Mutating a minibinder against an ABM domain-containing protein

The target is an ABM domain-containing protein from Sphingomonadales.

Target sequence: MQNLVFVRFFPKEGAFDRVKAILETMVENTRTEPGCLVYDLYEVKDPEGNGGVLGLVEQYRDDAALLAHREYQYYKDYRATIMDYLRAPIEVNLLNPIDVR

Starting binder, 68 residues: NYLKHMSKSDQKRFEKLIKEVMMEAQKKVLSEKEIDQVVQMIVDMAKERGIKGAERSKEYLRMLLLYQ

Predicted starting complex, target first:
């Protein structure tokens, strides 16, 4: 079982809803994968409560499950599309568990 | 901290370098072989810039590139 991973997307001005729609499709599809344990979408708020950033929490059963996720056509379609709507690279944070249920 | 073997100054410089490379690297889905090539390129660029310890971060970099 791989660690939980947090992924952030930074939409260009005016692109939030488009990025959200692309990621909502990814949520629906990715949750059907036998190796997907977690694939949850969030709006990320700053300390002042402002949004504009989308976040995913992801977890796969093992390395093979992660590699399989990358081979689905819907994954390739999402990657072919989403970068045009982002103002910065996708950011990935690997989460090391300290106290989790 | 995946980078705690590096000084704070080198961590900041390395993070900036990673972001710089990711702007281009994320334009397509990379194969595992292409990911290994990007990882090595980041390490080589870090060495060229005087950033110490990047070779010890290869698995971390690989995971950053796989999770997109």
């Amino acid at each position: 079982m791989q660690n939980l991973v947090f992924v952030r997307f930074f939409p260009k001005e005016g692109a939030f809803d488009r990025v959200k729609a692309i990621l909502e499709t990814m949520v629906e599809n990715t949750r059907t994968e036998p190796g997907c344990l977690v694939y949850d979408l969030y709006e990320v708020k700053d300390p002042e409560g402002n949004g504009g950033v989308l976040g995913l929490v992801e977890q796969y059963r093992d390395d093979a499950a992660l590699l399989a996720h990358r081979e689905y056509q819907y994954y390739k379609d999402y990657r072919a599309t989403i970068m045009d709507y982002l103002r910065a690279p996708i950011e990935v944070n690997l989460l090391n568990p300290i106290d989790v249920r | 901290n995946y980078l705690k073997h590096m000084s704070k100054s080198d961590q900041k410089r390395f993070e900036k370098l990673i972001k710089e490379v990711m702007m281009e690297a994320q334009k397509k889905v990379l194969s595992e072989k292409e990911i290994d090539q990007v990882v090595q390129m980041i390490v080589d660029m870090a060495k060229e810039r005087g950033i110490k310890g990047a070779e010890r971060s290869k698995e971390y970099l690989r995971m950053l590139l796989l999770y997109q």

Every structure and outcome here comes from a prediction of the interface, and no affinity is measured.

In the first round, the binder takes two mutations, tyrosine 2 to isoleucine and glutamine 26 to phenylalanine. The pair is predicted to diminish binding. The binder's Gln26 lies against the target's Met83, Pro89 and Ile90, and hydrogen bonds to the backbone of Ile90. A phenyl ring cannot make that bond, and of those partners it keeps only Met83. Ile2, meanwhile, loses the tyrosine's contact with target Leu94. Either loss could matter, and the starting design remains the running best.

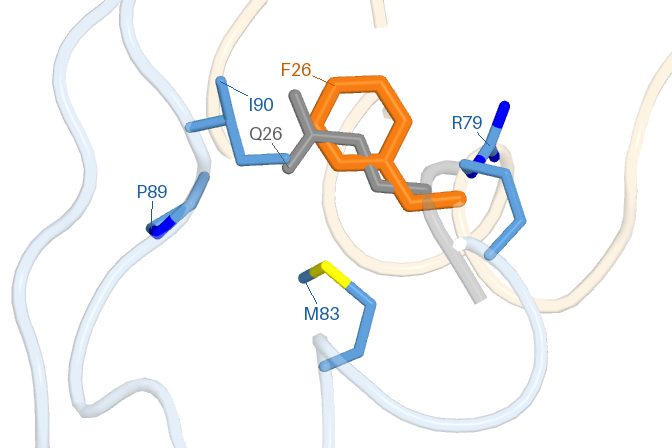
Glutamine 26 to phenylalanine near target Arg79, Met83, Pro89 and Ile90, with the old side chain in gray, the new one in orange and target residues in blue. Throughout, dashed lines are the polar contacts of just the one model drawn; the description keeps to bonds found in a majority of the models.

Round two changes lysine 8 to phenylalanine and glutamine 68 to leucine, and is predicted to boost binding. Position 8 has no lasting contact with the target in either form. At the binder's tail, Leu68 trades a hydrogen bond to target Arg79 for packing against Arg79 and Ile90. Arginine has a hydrocarbon stem below its charged tip, so this patch plausibly suits a nonpolar side chain. Both mutations enter the running best.

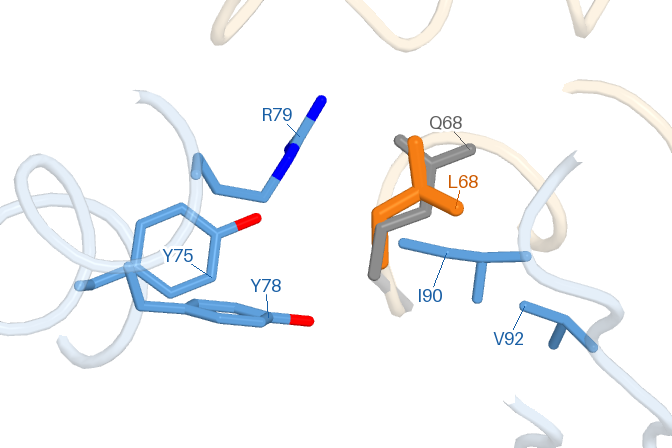
Glutamine 68 to leucine among target Tyr75, Tyr78, Arg79 and Ile90.

Next come tyrosine 2 to asparagine and leucine 68 to serine, which leave predicted binding about the same. Asn2 only grazes target Leu94 and loses a hydrogen bond to target Asn96. Ser68 stays against the target's Ile90 and, in place of packing on Arg79, makes backbone hydrogen bonds to Tyr78 and Arg79, which may offset the losses. Neither mutation is kept.

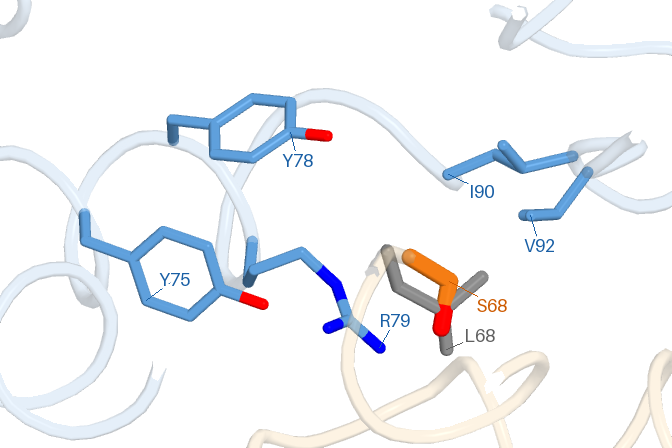
Leucine 68 to serine beside target Tyr78, Arg79 and Ile90.

Round four takes methionine 23 to proline and glutamate 55 to aspartate. Together they are predicted to boost binding. The contacts do not explain why. Position 23, in the binder's first helix, rests on target Pro89 before and after, and position 55 has no steady partner on the target. The binder's Glu59 even comes close to the like charge of target Asp63. Both mutations are carried forward.

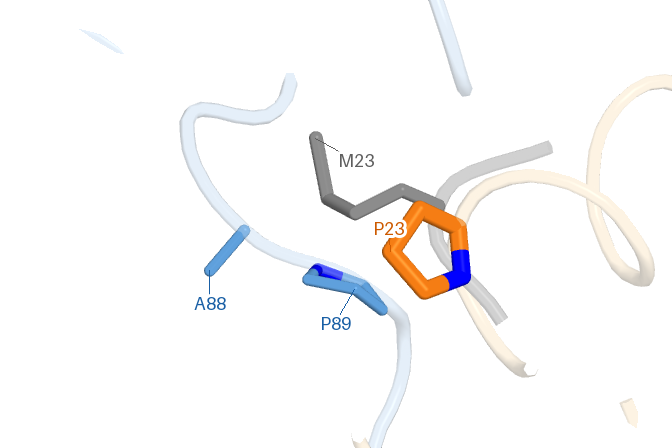
Methionine 23 to proline next to target Ala88 and Pro89.

In round five, glutamine 26 to valine and leucine 68 to tyrosine are predicted to diminish binding sharply. Valine is short and nonpolar, and it gives up both the packing on target Pro89 and Ile90 and the hydrogen bond to the Ile90 backbone. The binder's Tyr68 now bonds to that backbone and touches target Met83, but it no longer leans on Arg79. The new contacts apparently fail to replace the old, and the running best stands.

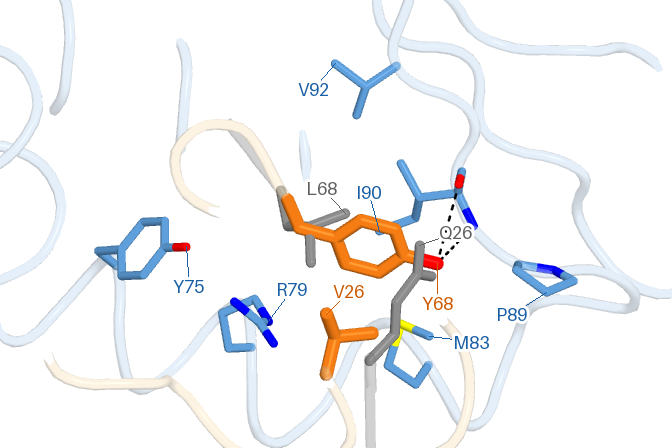
Leucine 68 to tyrosine and glutamine 26 to valine, with target Arg79, Met83, Pro89 and Ile90.

Round six pairs proline 23 to phenylalanine with tyrosine 67 to alanine, and predicted binding diminishes. The ring of the binder's Tyr67 sits among target Val5, Glu58, Tyr60, Leu66 and Val92, mostly strand residues, and the tyrosine also hydrogen bonds to Gln2. Alanine reaches only Val5. Although Phe23 adds contact with target Met83 and Ala88, the space left by the missing ring probably costs more. Both mutations are dropped.

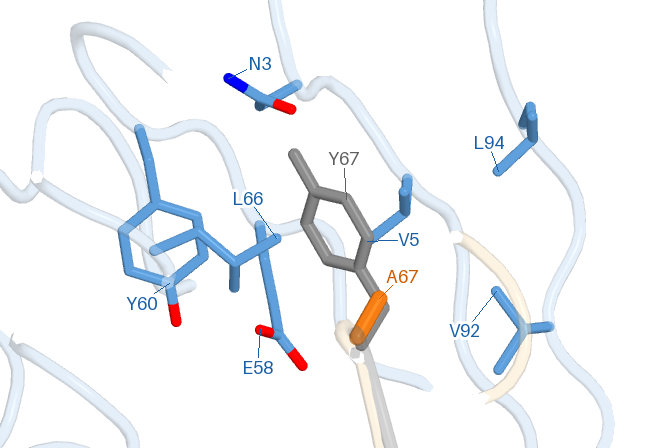
Tyrosine 67 to alanine amid target Val5, Glu58, Tyr60, Leu66 and Val92.

Proline 23 to valine and leucine 68 to methionine make up round seven, which is predicted to diminish binding. The contacts offer no clear reason. Val23 still meets target Pro89, and Met68 keeps the packing on target Arg79 and Ile90 while adding a backbone hydrogen bond to Tyr78. Keeping the same neighbors does not guarantee the same outcome. The running best retains Pro23 and Leu68.

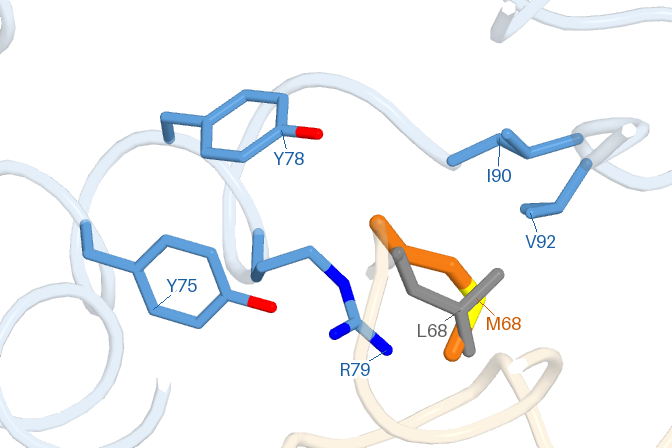
Leucine 68 to methionine near target Tyr78, Arg79 and Ile90.

Round eight brings valine 29 to isoleucine and tyrosine 60 to glycine, with essentially no change in predicted binding. In the loop after the binder's first helix, the larger Ile29 keeps target Tyr75 and Arg79 and also reaches Lys76. Elsewhere, Gly60 hardly meets target Leu94, and the binder's Tyr2 comes off that residue too. Gain and loss may cancel, or both may be minor. The running best is unchanged.

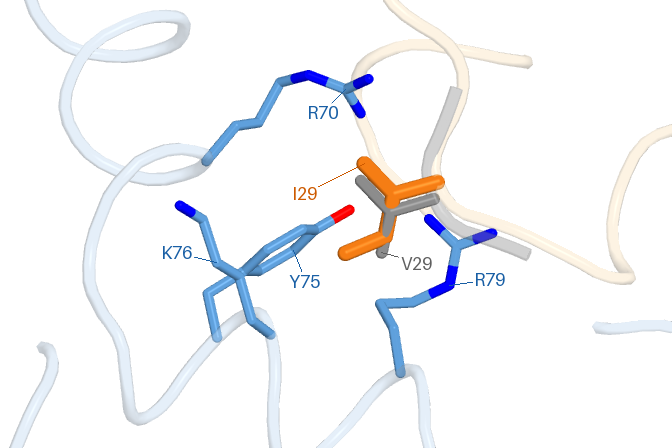
Valine 29 to isoleucine alongside target Arg70, Tyr75, Lys76 and Arg79.

In round nine, the mutations are tyrosine 67 to phenylalanine and leucine 68 to asparagine. They are predicted to diminish binding. Phe67 preserves much of the ring's packing, but without a hydroxyl it loses the hydrogen bond to target Gln2. The polar Asn68 swaps packing on target Arg79 for a backbone hydrogen bond, and the binder's Leu65 loses its backbone bond to target Arg70. We cannot separate these effects, and neither mutation stays.

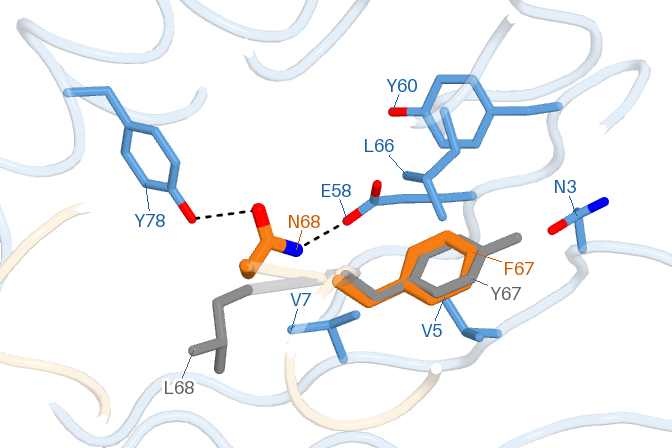
Tyrosine 67 to phenylalanine and leucine 68 to asparagine, with target Val5, Tyr60, Leu66 and Tyr78.

Round ten changes tyrosine 2 to aspartate and valine 29 to glutamine, a combination predicted to boost binding. Gln29 keeps the valine's contacts with target Tyr75 and Arg79, and its longer, amide-tipped side chain adds a hydrogen bond to the backbone of Arg70. That bond is a plausible source of the gain, though the aspartate may contribute. Asp2 only brushes target Leu94, and the binder's Leu65 loses its backbone bond to Arg70. Both mutations join the running best.

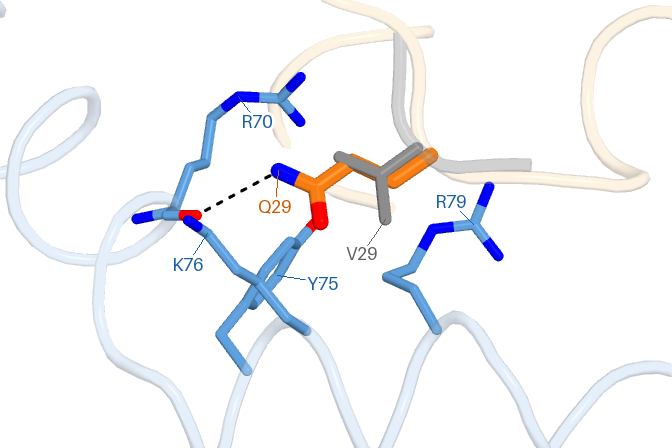
Valine 29 to glutamine with target Arg70, Tyr75, Lys76 and Arg79.

With tyrosine 67 to alanine and leucine 68 to serine, round eleven is predicted to diminish binding. Ala67 again holds only target Val5, letting go of Tyr60, Leu66 and Val92, while Ser68 stops packing against target Arg79. Because the same serine appears in round three with little net effect, the missing aromatic ring is the likelier cause. The pair is set aside.

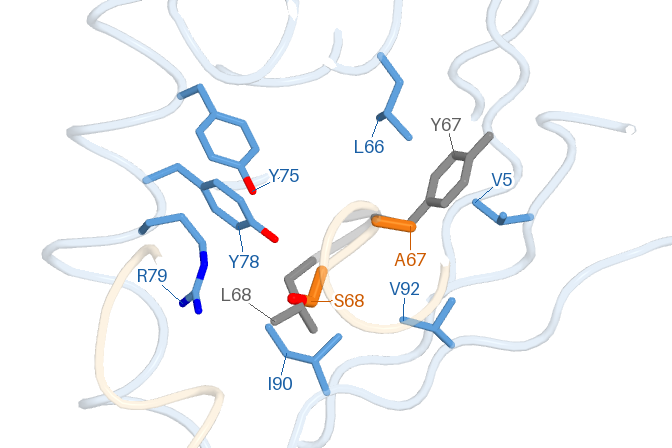
Tyrosine 67 to alanine and leucine 68 to serine, near target Val5, Leu66, Arg79, Ile90 and Val92.

Round twelve tries glutamine 26 to histidine and glutamate 32 to serine. Predicted binding diminishes. Histidine, which can also donate and accept hydrogen bonds, reproduces the glutamine's contacts, including the bond to the target's Ile90 backbone. The visible losses lie elsewhere: the short Ser32 scarcely reaches target Leu67, and the binder's Tyr67 slips off target Val92. Either mutation could be responsible, and neither is adopted.

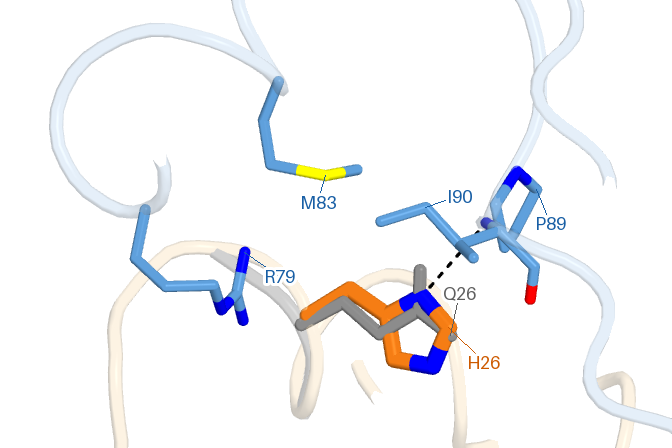
Glutamine 26 to histidine beside target Arg79, Met83, Pro89 and Ile90.

In round thirteen, leucine 30 to isoleucine and leucine 66 to glycine are predicted to diminish binding greatly. Both binder leucines make backbone hydrogen bonds to target Arg70, and the binder's Leu66 also nestles against Arg70 and the target's own Leu66. The bonds vanish and the packing fades. Nearby, the binder's Lys28 loses target Arg79, and Gln29 loses Arg70 and Tyr75. New contacts, including a salt bridge from binder Lys27 to target Asp84, suggest that the loop has shifted, perhaps because glycine leaves it less supported. The running best holds.

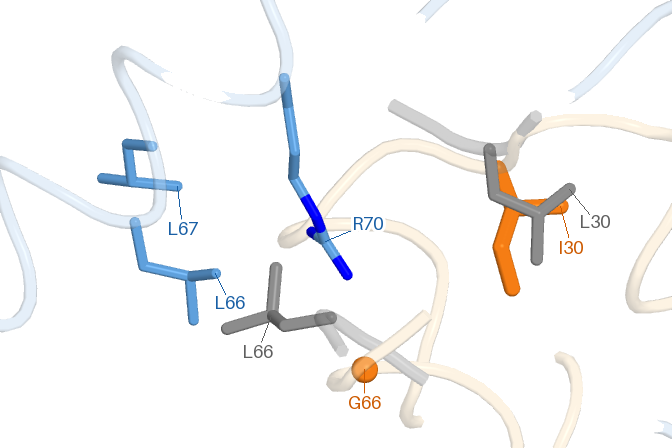
Leucine 66 to glycine and leucine 30 to isoleucine, facing target Leu66, Leu67 and Arg70.

Round fourteen combines glutamine 29 to threonine with tyrosine 67 to lysine, and predicted binding diminishes steeply. The shorter Thr29 keeps target Tyr75 but loses Arg79 and the bond to the Arg70 backbone. Lys67 finds a hydrogen bond to the backbone of target Asn3, yet leaves the target's Tyr60 and Val92. A flexible, charged chain is probably a poor substitute for a ring on this largely nonpolar surface. Neither mutation goes forward.

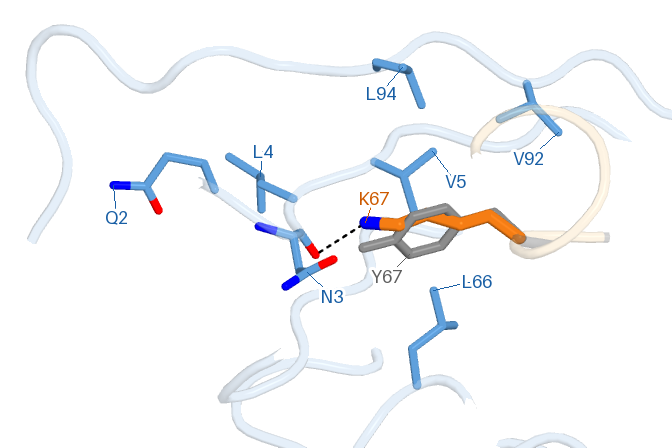
Tyrosine 67 to lysine among target Asn3, Val5, Leu66 and Val92.

Glutamate 32 to arginine and methionine 63 to isoleucine follow in round fifteen, and binding is predicted to stay roughly level. Arg32 makes only glancing contact with target Leu67, as does Ile63 with target Leu94. The binder's Tyr60 also leaves Leu94, and its Tyr67 leaves target Val92. These particular contacts therefore seem to matter little, at least in this setting. The running best stays as it is.

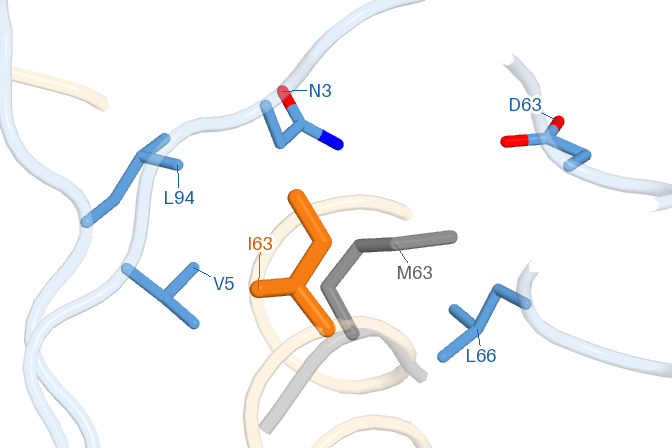
Methionine 63 to isoleucine near target Asn3, Val5 and Leu94.

Round sixteen changes glutamine 26 to leucine and leucine 65 to methionine. This is predicted to diminish binding by a wide margin. Position 65 only skims target Arg70 with either side chain. Leu26 keeps the backbone bond to target Arg79 but loses Met83, Pro89 and Ile90, along with the side-chain hydrogen bond. Since leucine is close to glutamine in size, the loss likely reflects its branched shape and lack of a polar tip. Both mutations are discarded.

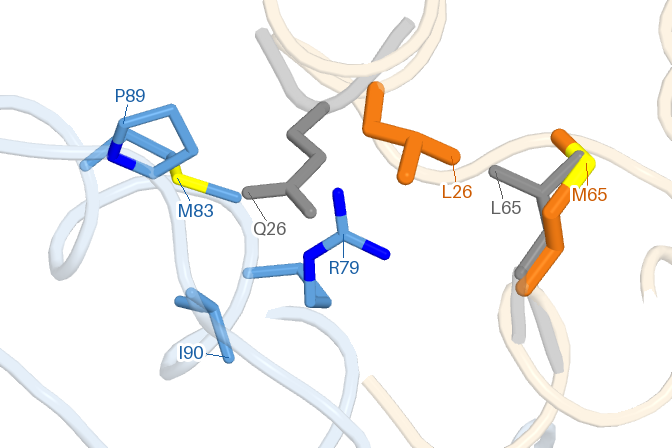
Glutamine 26 to leucine and leucine 65 to methionine, with target Arg79, Met83, Pro89 and Ile90.

In round seventeen, glutamine 26 to tryptophan and glutamine 29 to valine are predicted to diminish binding strongly. The bulky Trp26 lies against target Arg79 and Ile90, but loses Met83, Pro89 and the bond to the Ile90 backbone. Val29 keeps its packing and cannot bond to the backbone of target Arg70. Packing alone appears not to make up for these polar links, and the running best is retained.

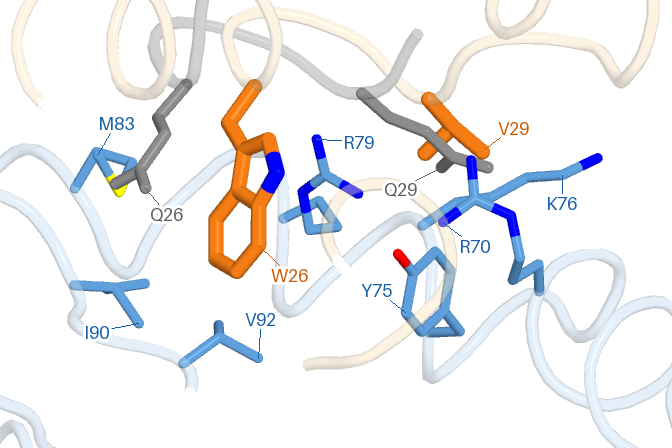
Glutamine 26 to tryptophan and glutamine 29 to valine, with target Arg70, Tyr75, Arg79, Met83 and Ile90.

The best design overall is the one from round ten. It carries tyrosine 2 to aspartate, lysine 8 to phenylalanine, methionine 23 to proline, valine 29 to glutamine, glutamate 55 to aspartate and glutamine 68 to leucine. Together these are predicted to boost binding greatly over the start, and the interface is modelled with confidence.

Final binder: NDLKHMSFSDQKRFEKLIKEVMPEAQKKQLSEKEIDQVVQMIVDMAKERGIKGADRSKEYLRMLLLYL

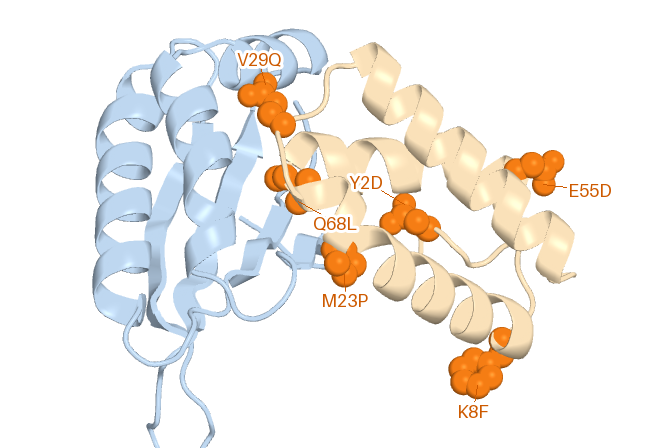
The whole final complex, with the target in pale blue, the binder in pale orange and side chains that differ from the start as orange spheres.

So what does this target want from a binder? The mutations all come in pairs, so the lessons for single positions are inferences. The predictions favor glutamine at binder positions 26 and 29, where a long polar side chain can lie along the surface and hydrogen bond to the target's backbone, at Ile90 and Arg70 respectively. They also favor keeping the binder's backbone at positions 26, 28, 30 and 66 within bonding reach of target Arg79 and Arg70.

At the binder's far end, the predictions favor substantial packing side chains: leucine at 66 against target Leu66 and Arg70, tyrosine at 67 against target Val5, Tyr60 and Leu66, and leucine at 68 against target Arg79 and Ile90, although serine is tolerated there in one pairing. Binder positions 2, 60 and 63, around target Leu94, look more forgiving. What the predictions disfavor is a hydrophobic replacement at 26, a small or charged residue at 67, and glycine at 66 together with isoleucine at 30.